# Mutating a minibinder against a Flavobacteriaceae amino acid racemase

The binder covers a largely hydrophobic surface of an amino acid racemase from Flavobacteriaceae, formed by a helix and neighbouring strands. The 64-residue starting design meets it mainly through the first of two helices, with a short strand alongside.

Target: MKTSKTIGLIGGMSWESSKLYYELINKRINEVLGGSHSAKIIMVSVDFAEIEKLTFEGDWDSIGAIMARSAWQLERAGADIIVLCTNLIHLVSDAIKEHVSIPFLHIAEATGDAIREKKLKKVLLLGTKFTIIC

Starting binder: SRRMSDEEMQMLLLLAAVQFEVMKRQGRAAGPDAVPVDPPDEVDPEDVARLRRRVREIAREILQ

Computed backbone of the complex, before any changes:
């Protein structure tokens, strides 16, 4: 890495998980660059209680809006890439992409089962149906 | 479409590795073929394919 990129984190889901992301990112950046190098990071940490309530209610539009606002804030603050510090709400990734022009990193949880993985991909396609209807 | 720089590739692979390590430490079940990173729009498909292949390799190393 010759140019230091600034990493935007959407965290708080949970904050304990987000600590681990922060730690591991810094460790790997330091492994690559050596010395006392660390990562350039900006984090928006959401209120987990709000996300849990909306998840239980199935209010994906409100969750999407929170994630989109967080991503927009990170981009405006100078983030070059966004990392979502959870796999629980990857279904709202389209909402995030609509509101930023920088790369967005997400990894959907997979079961390792080809049939389950195929079914998960179908659910994501139905997620676009949900977006269109709303 | 544009080419992905070596720096962009290295950063995306680094962050993918972090995500897999977090999943491992949290005991989440994830196969080596986990959904790949979303690259920047309009990147050369050959670079996207290379990114996804390397992400899968990293997943295999970290998760098993």
């Amino acid at each position: 890495m010759k140019t230091s990129k600034t990493i935007g984190l959407i965290g708080g889901m949970s904050w304990e998980s987000s600590k681990l992301y922060y730690e591991l990112i810094n460790k790997r950046i330091n492994e690559v660059l050596g010395g006392s190098h660390s990562a350039k990071i900006i984090m928006v940490s959401v209120d987990f209680a709000e996300i849990e309530k909306l998840t239980f209610e199935g209010d994906w539009d409100s969750i999407g809006a929170i994630m989109a606002r967080s991503a927009w804030q990170l981009e405006r603050a100078g983030a070059d890439i966004i990392v979502l510090c959870t796999n629980l709400i990857h279904l709202v990734s389209d909402a995030i992409k609509e509101h930023v022009s920088i790369p967005f990193l997400h990894i959907a949880e997979a079961t390792g089962d080809a049939i389950r993985e195929k079914k998960l991909k179908k659910v994501l396609l139905l997620g676009t149906k949900f977006t269109i209807i709303c | 479409s544009r080419r992905m720089s070596d720096e962009e590739m290295q950063m995306l692979l680094l962050l993918a590795a972090v995500q897999f390590e977090v999943m491992k430490r949290q005991g989440r079940a994830a196969g080596p073929d986990a959904v790949p990173v979303d690259p920047p729009d309009e990147v050369d498909p050959e670079d996207v394919a290379r990114l996804r292949r390397r992400v899968r390799e990293i997943a295999r190393e970290i998760l098993q």

All structures and binding changes come from a prediction model, not from measurement. Each round mutates the binder and is compared with the parent sequence, the best design so far.

## Round 1: E21Y and A34Y

E21Y with A34Y gives a large predicted loss. In the parent, binder E21 rests against target L24, and A34 lies near target I107, A108 and A110. The variant cannot be placed reliably, so neither tyrosine can be singled out.

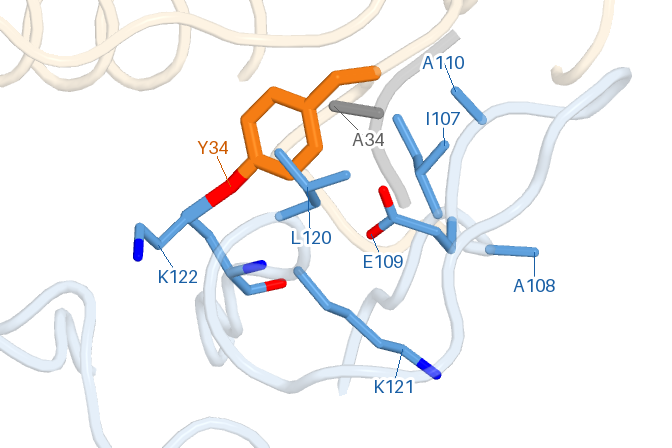
A34Y near target I107, A108 and A110, with the old side chain gray, the new one orange and target residues blue. Dashes in these pictures mark polar contacts in a single prediction; some don't hold up in repeat predictions, and the text doesn't count them.

## Round 2: L14Y and P40I

L14Y with P40I is predicted to impair binding severely. The helical leucine contacts target M1, R28 and I29, and the loop proline meets target P103. No dependable binding geometry emerges for their replacements.

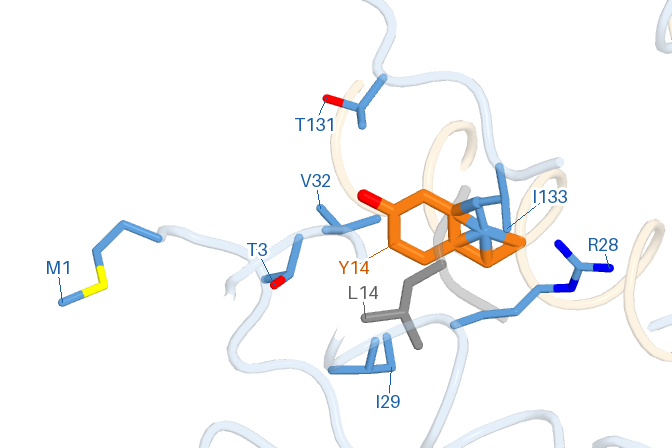
L14Y beside target M1, R28 and I29.

## Round 3: E7V

E7V lowers predicted affinity. The glutamate, in the first helix, skims target K2 through K5, whereas valine only brushes target M1. Removing a negative charge near two lysines may account for the loss.

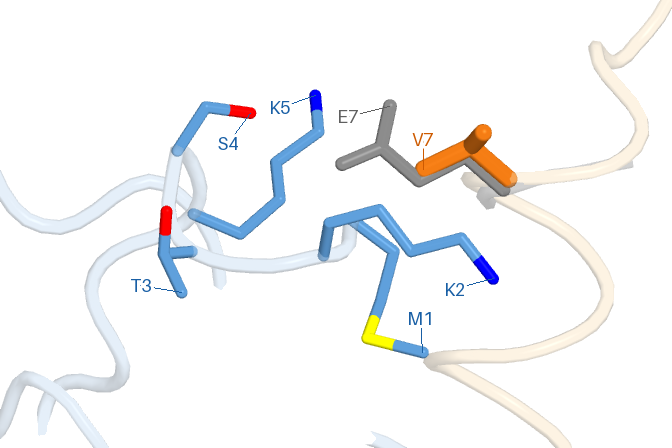
E7V beside target residues M1 to K5.

## Round 4: A16L, A17Q, Q19I and Q26F

A16L, A17Q, Q19I and Q26F, all in the first helix, are together predicted to be strongly deleterious. The binder shifts, and its L16 finds no stable partner. Position 17 loosens from target R28, position 19 loses target Y21, and phenylalanine touches target S17 without glutamine's hydrogen bond. Any of these could contribute.

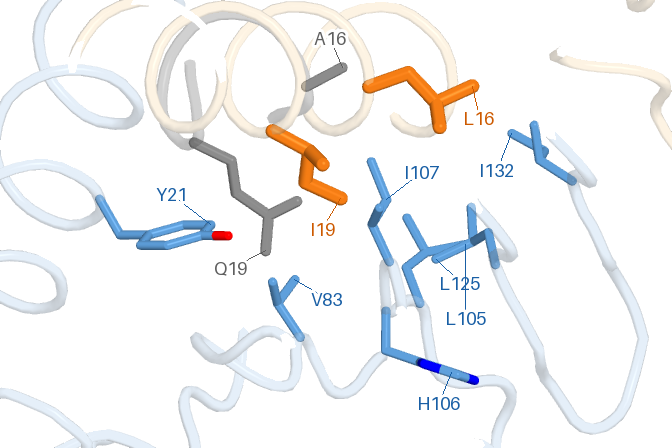
Q19I and A16L near target Y21, L105 and I107.

## Round 5: L14W

For L14W, the predicted effect is strongly negative. Tryptophan keeps target M1 but gives up leucine's contacts with target R28 and I29, and binder A17 also loses target R28. The indole is probably too bulky to sit against the target helix.

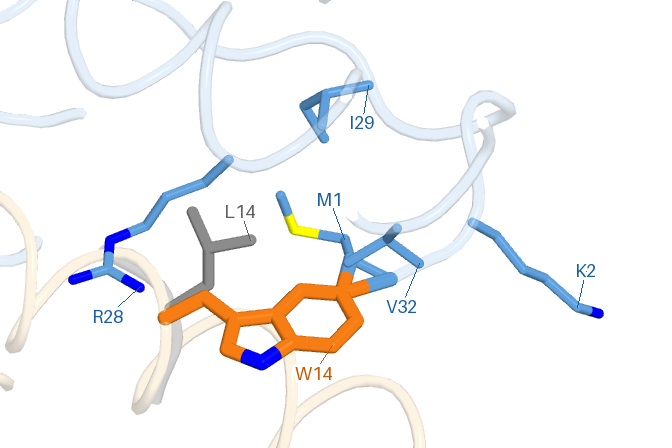
L14W with target M1, R28 and I29.

## Round 6: L15T, E21D, Q26F and V35I

Combining L15T, E21D, Q26F and V35I brings a large predicted loss. The model cannot settle on a complex. Binder L15 normally occupies a hydrophobic patch of target I7, I25, I81 and V83, which a small, polar threonine would probably fill poorly, although the mutation is not isolated.

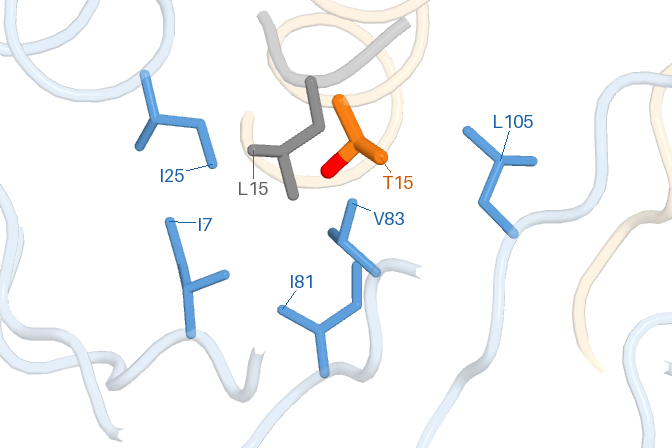
L15T among target I7, I25, I81 and V83.

## Round 7: E7N, E21M, V22M and V35L

With E7N, E21M, V22M and V35L, predicted affinity is far lower. The set removes two negative charges and lengthens binder V22, which lies against target L20 and Y21. The placement is too uncertain to identify a cause.

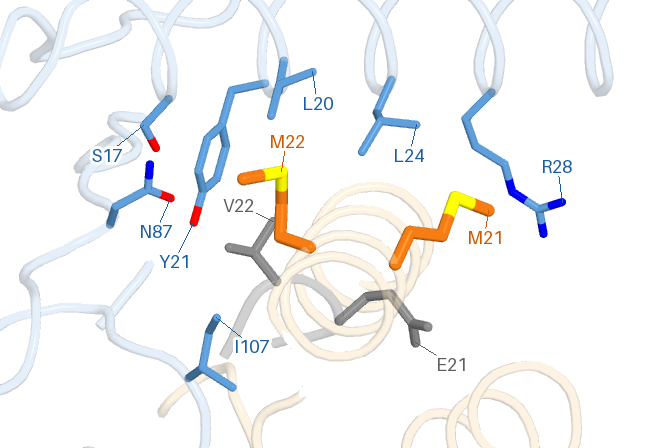
V22M and E21M near target L20, Y21, L24 and R28.

## Round 8: L15W, M23K, R25L and A29Q

L15W, M23K, R25L and A29Q are jointly predicted to impair binding greatly. Besides enlarging position 15, they replace the binder residues touching target E109 (M23) and L20 (R25). No trustworthy complex is available to explain the result.

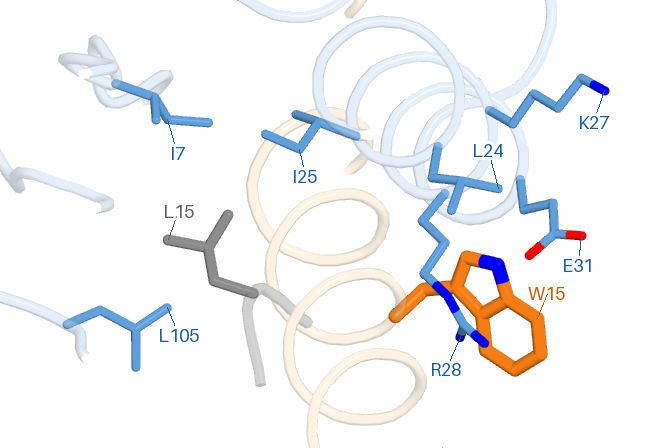
L15W, with the variant overlaid on the earlier pose, near target I7, I25 and L105.

## Round 9: L15W and D38A

The predicted effect of L15W with D38A is strongly negative. The binder moves, and tryptophan trades target I7 and I81 for Y21 and L105, suggesting a poor fit in the leucine's site. On the binder strand, alanine retains only a faint contact with target H106 and may share responsibility.

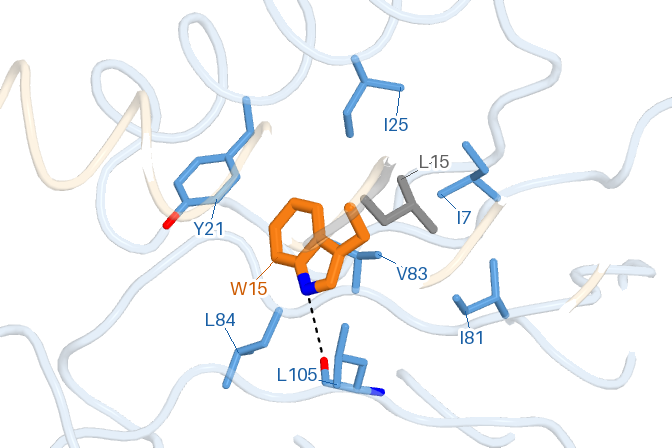
L15W among target Y21, I25, V83 and L105.

## Round 10: D38Y and E42D

D38Y with E42D yields a predicted gain, and the pair becomes the parent sequence. Where aspartate merely grazed the target, tyrosine lies against target S93, F104 and H106, hydrogen-bonds to H106 and pairs its backbone with F104. Binder A34 also gains a backbone bond to target A108.

Position 42 has no lasting contact in either form. The aromatic ring securing the strand is therefore the likelier explanation, though it is not tested alone.

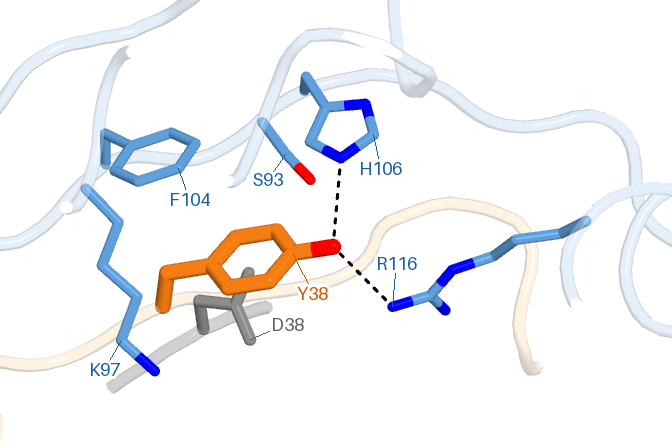
D38Y beside target S93, F104 and H106.

## Round 11: P39L

P39L is predicted to improve binding and is carried forward. Proline only brushes target P103, while leucine contacts target P103 and I133 and forms a backbone hydrogen bond with T131. Binder V37 gains a backbone bond to target I133. Proline lacks an amide hydrogen, so replacing it plausibly helps the strand pair while adding hydrophobic surface.

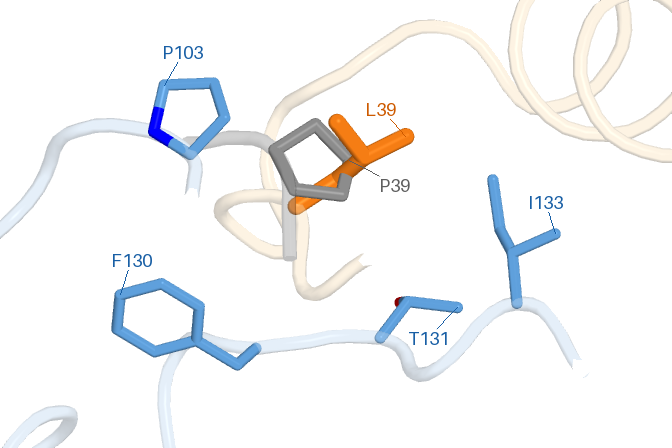
P39L with target P103, T131 and I133.

## Round 12: E21W, V37M, L39M and I62W

E21W, V37M, L39M and I62W produce a large predicted loss. Binder E21 now forms a salt bridge with target R28, which tryptophan cannot make, and both methionines replace residues in the paired strand. The variant has no reliable docking position, leaving these contributions unresolved.

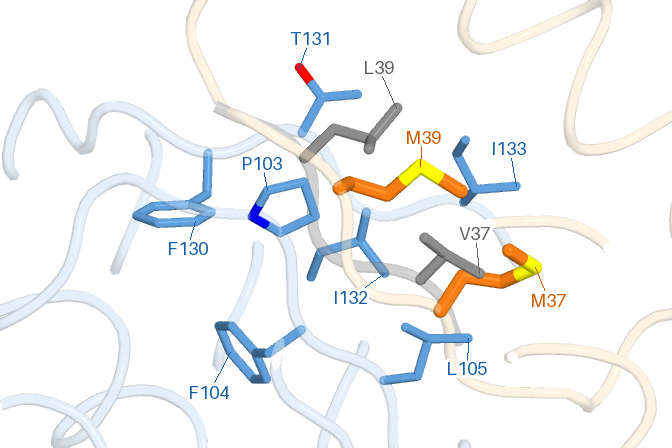
L39M and V37M, with the variant overlaid on the earlier pose, near target P103, L105 and I133.

## Round 13: L14F

L14F is predicted to be deleterious. Phenylalanine keeps leucine's partners and adds target I25, but binder M11 loses target I29 and binder V18 loses target L24. As with tryptophan, a ring here seems to disturb neighbouring contacts along the helix.

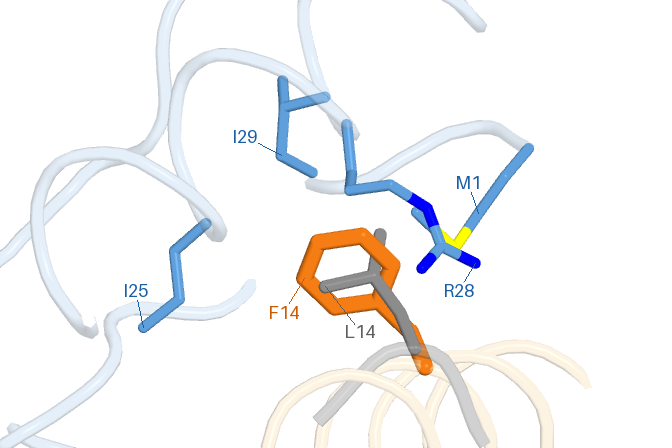
L14F against target M1, I25, R28 and I29.

## Round 14: V35L

V35L is predicted to be neutral and is not retained. Leucine meets target L105 more firmly than valine does, but binder Q19 and Y38 no longer rest on target H106. These changes may offset each other.

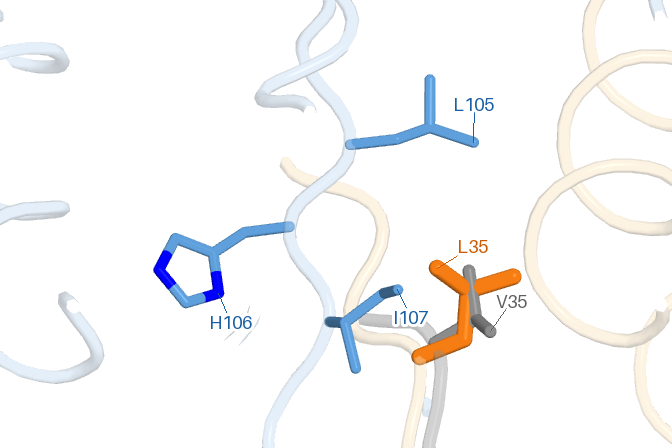
V35L near target L105, H106 and I107.

## Round 15: E7D, P36V, V37I and D41E

With E7D, P36V, V37I and D41E, predicted affinity is higher, and all four enter the parent sequence. The complex rearranges. Binder V36 forms a backbone bond with target H106 and contacts target L124 and L126. Binder I37 touches target L105 and L125, pairing with target L124 and L126 instead of I133. Meanwhile, position 7 loses its hydrogen bonds to target S4 and K5, and position 41 releases target K129 and F130.

Replacing another proline and using strand-favouring, β-branched residues may help the binder pair on both edges, but no single mutation can be credited.

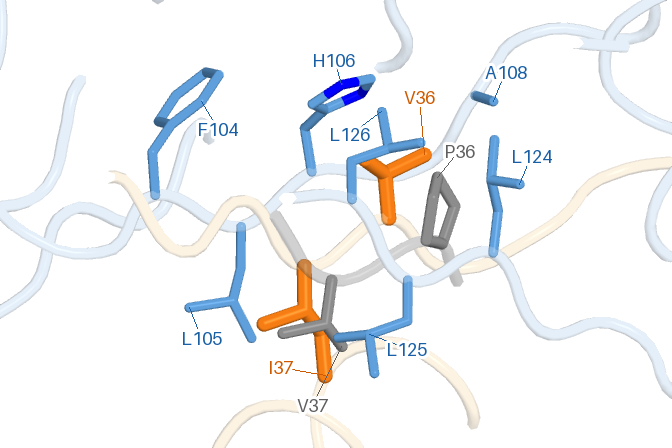
P36V and V37I with target L105, H106 and L124 to L126.

## Round 16: P40L

P40L causes a large predicted loss. This proline, in the loop after the binder strand, sits against target S101, I102 and P103. Leucine holds no stable contact, the binder shifts, and its M11 loses target K5 and I29. The rigid ring probably shapes the strand's exit.

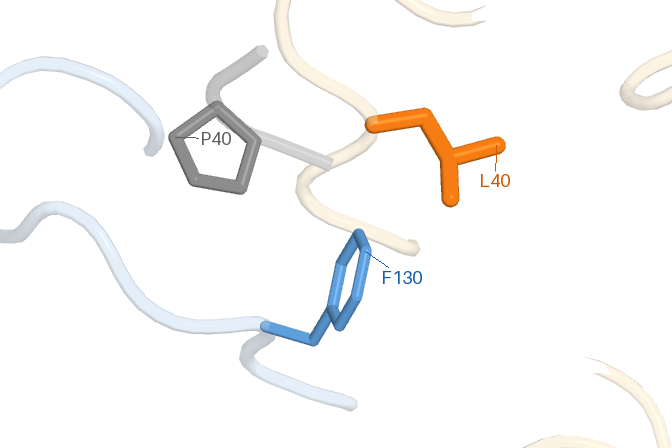
P40L near target F130, with the old binder overlaid on the new pose.

## Round 17: F20L and R56E

F20L with R56E is predicted to impair binding. Binder F20 lightly touches target K122 and V123, and binder R56, in the second helix, lies on target V123. Neither replacement keeps a contact. The binder moves and its V35 and V36 lose target L124, suggesting that one or both original residues support the strand pairing.

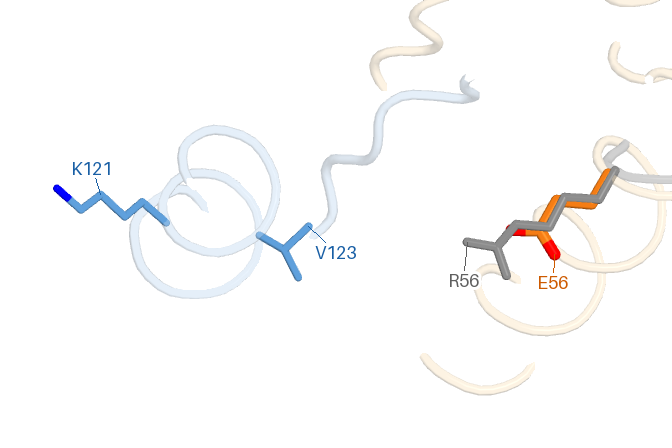
R56E near target K121 and V123.

## What the predictions favour at this surface

The best design comes from round 15 and carries E7D, P36V, V37I, D38Y, P39L, D41E and E42D. Its interface is confidently modelled, with a large predicted gain over the start.

Final binder: SRRMSDDEMQMLLLLAAVQFEVMKRQGRAAGPDAVVIYLPEDVDPEDVARLRRRVREIAREILQ

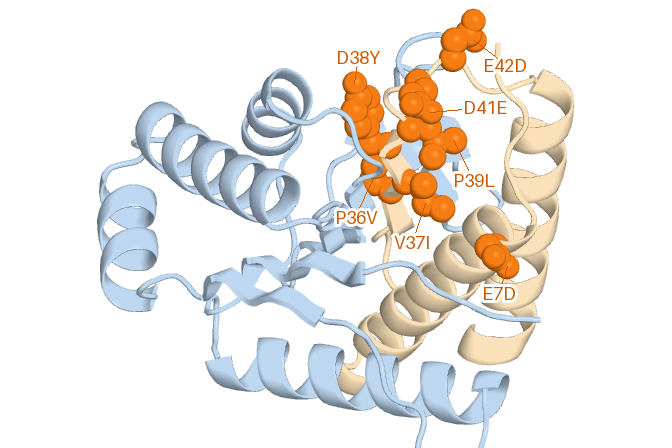
The final complex, with the target pale blue, the binder pale orange and side chains that differ from the start as orange spheres.

On the binder's first helix, the predictions favour aliphatic residues at M11, L14, L15, V18 and V22, covering the target helix and the patch around target I81 and V83. Binder Q19 hydrogen-bonds to target Y21, and binder E21 supplies an acid for target R28, although neither is tested alone.

They also favour a binder strand, residues 34 to 39, that pairs with target F104 to A108 on one edge and K122 to T128 on the other. It is best served by β-branched hydrophobic residues at 36 and 37, tyrosine at 38 and leucine at 39, followed by proline at 40. The binder's second helix covers target V123 and L125.

The predictions argue against aromatic residues at binder position 14 and against replacing P40 with an aliphatic side chain. More tentatively, they disfavour prolines at 36 and 39, tryptophan or threonine at 15, and removing the acid at 7.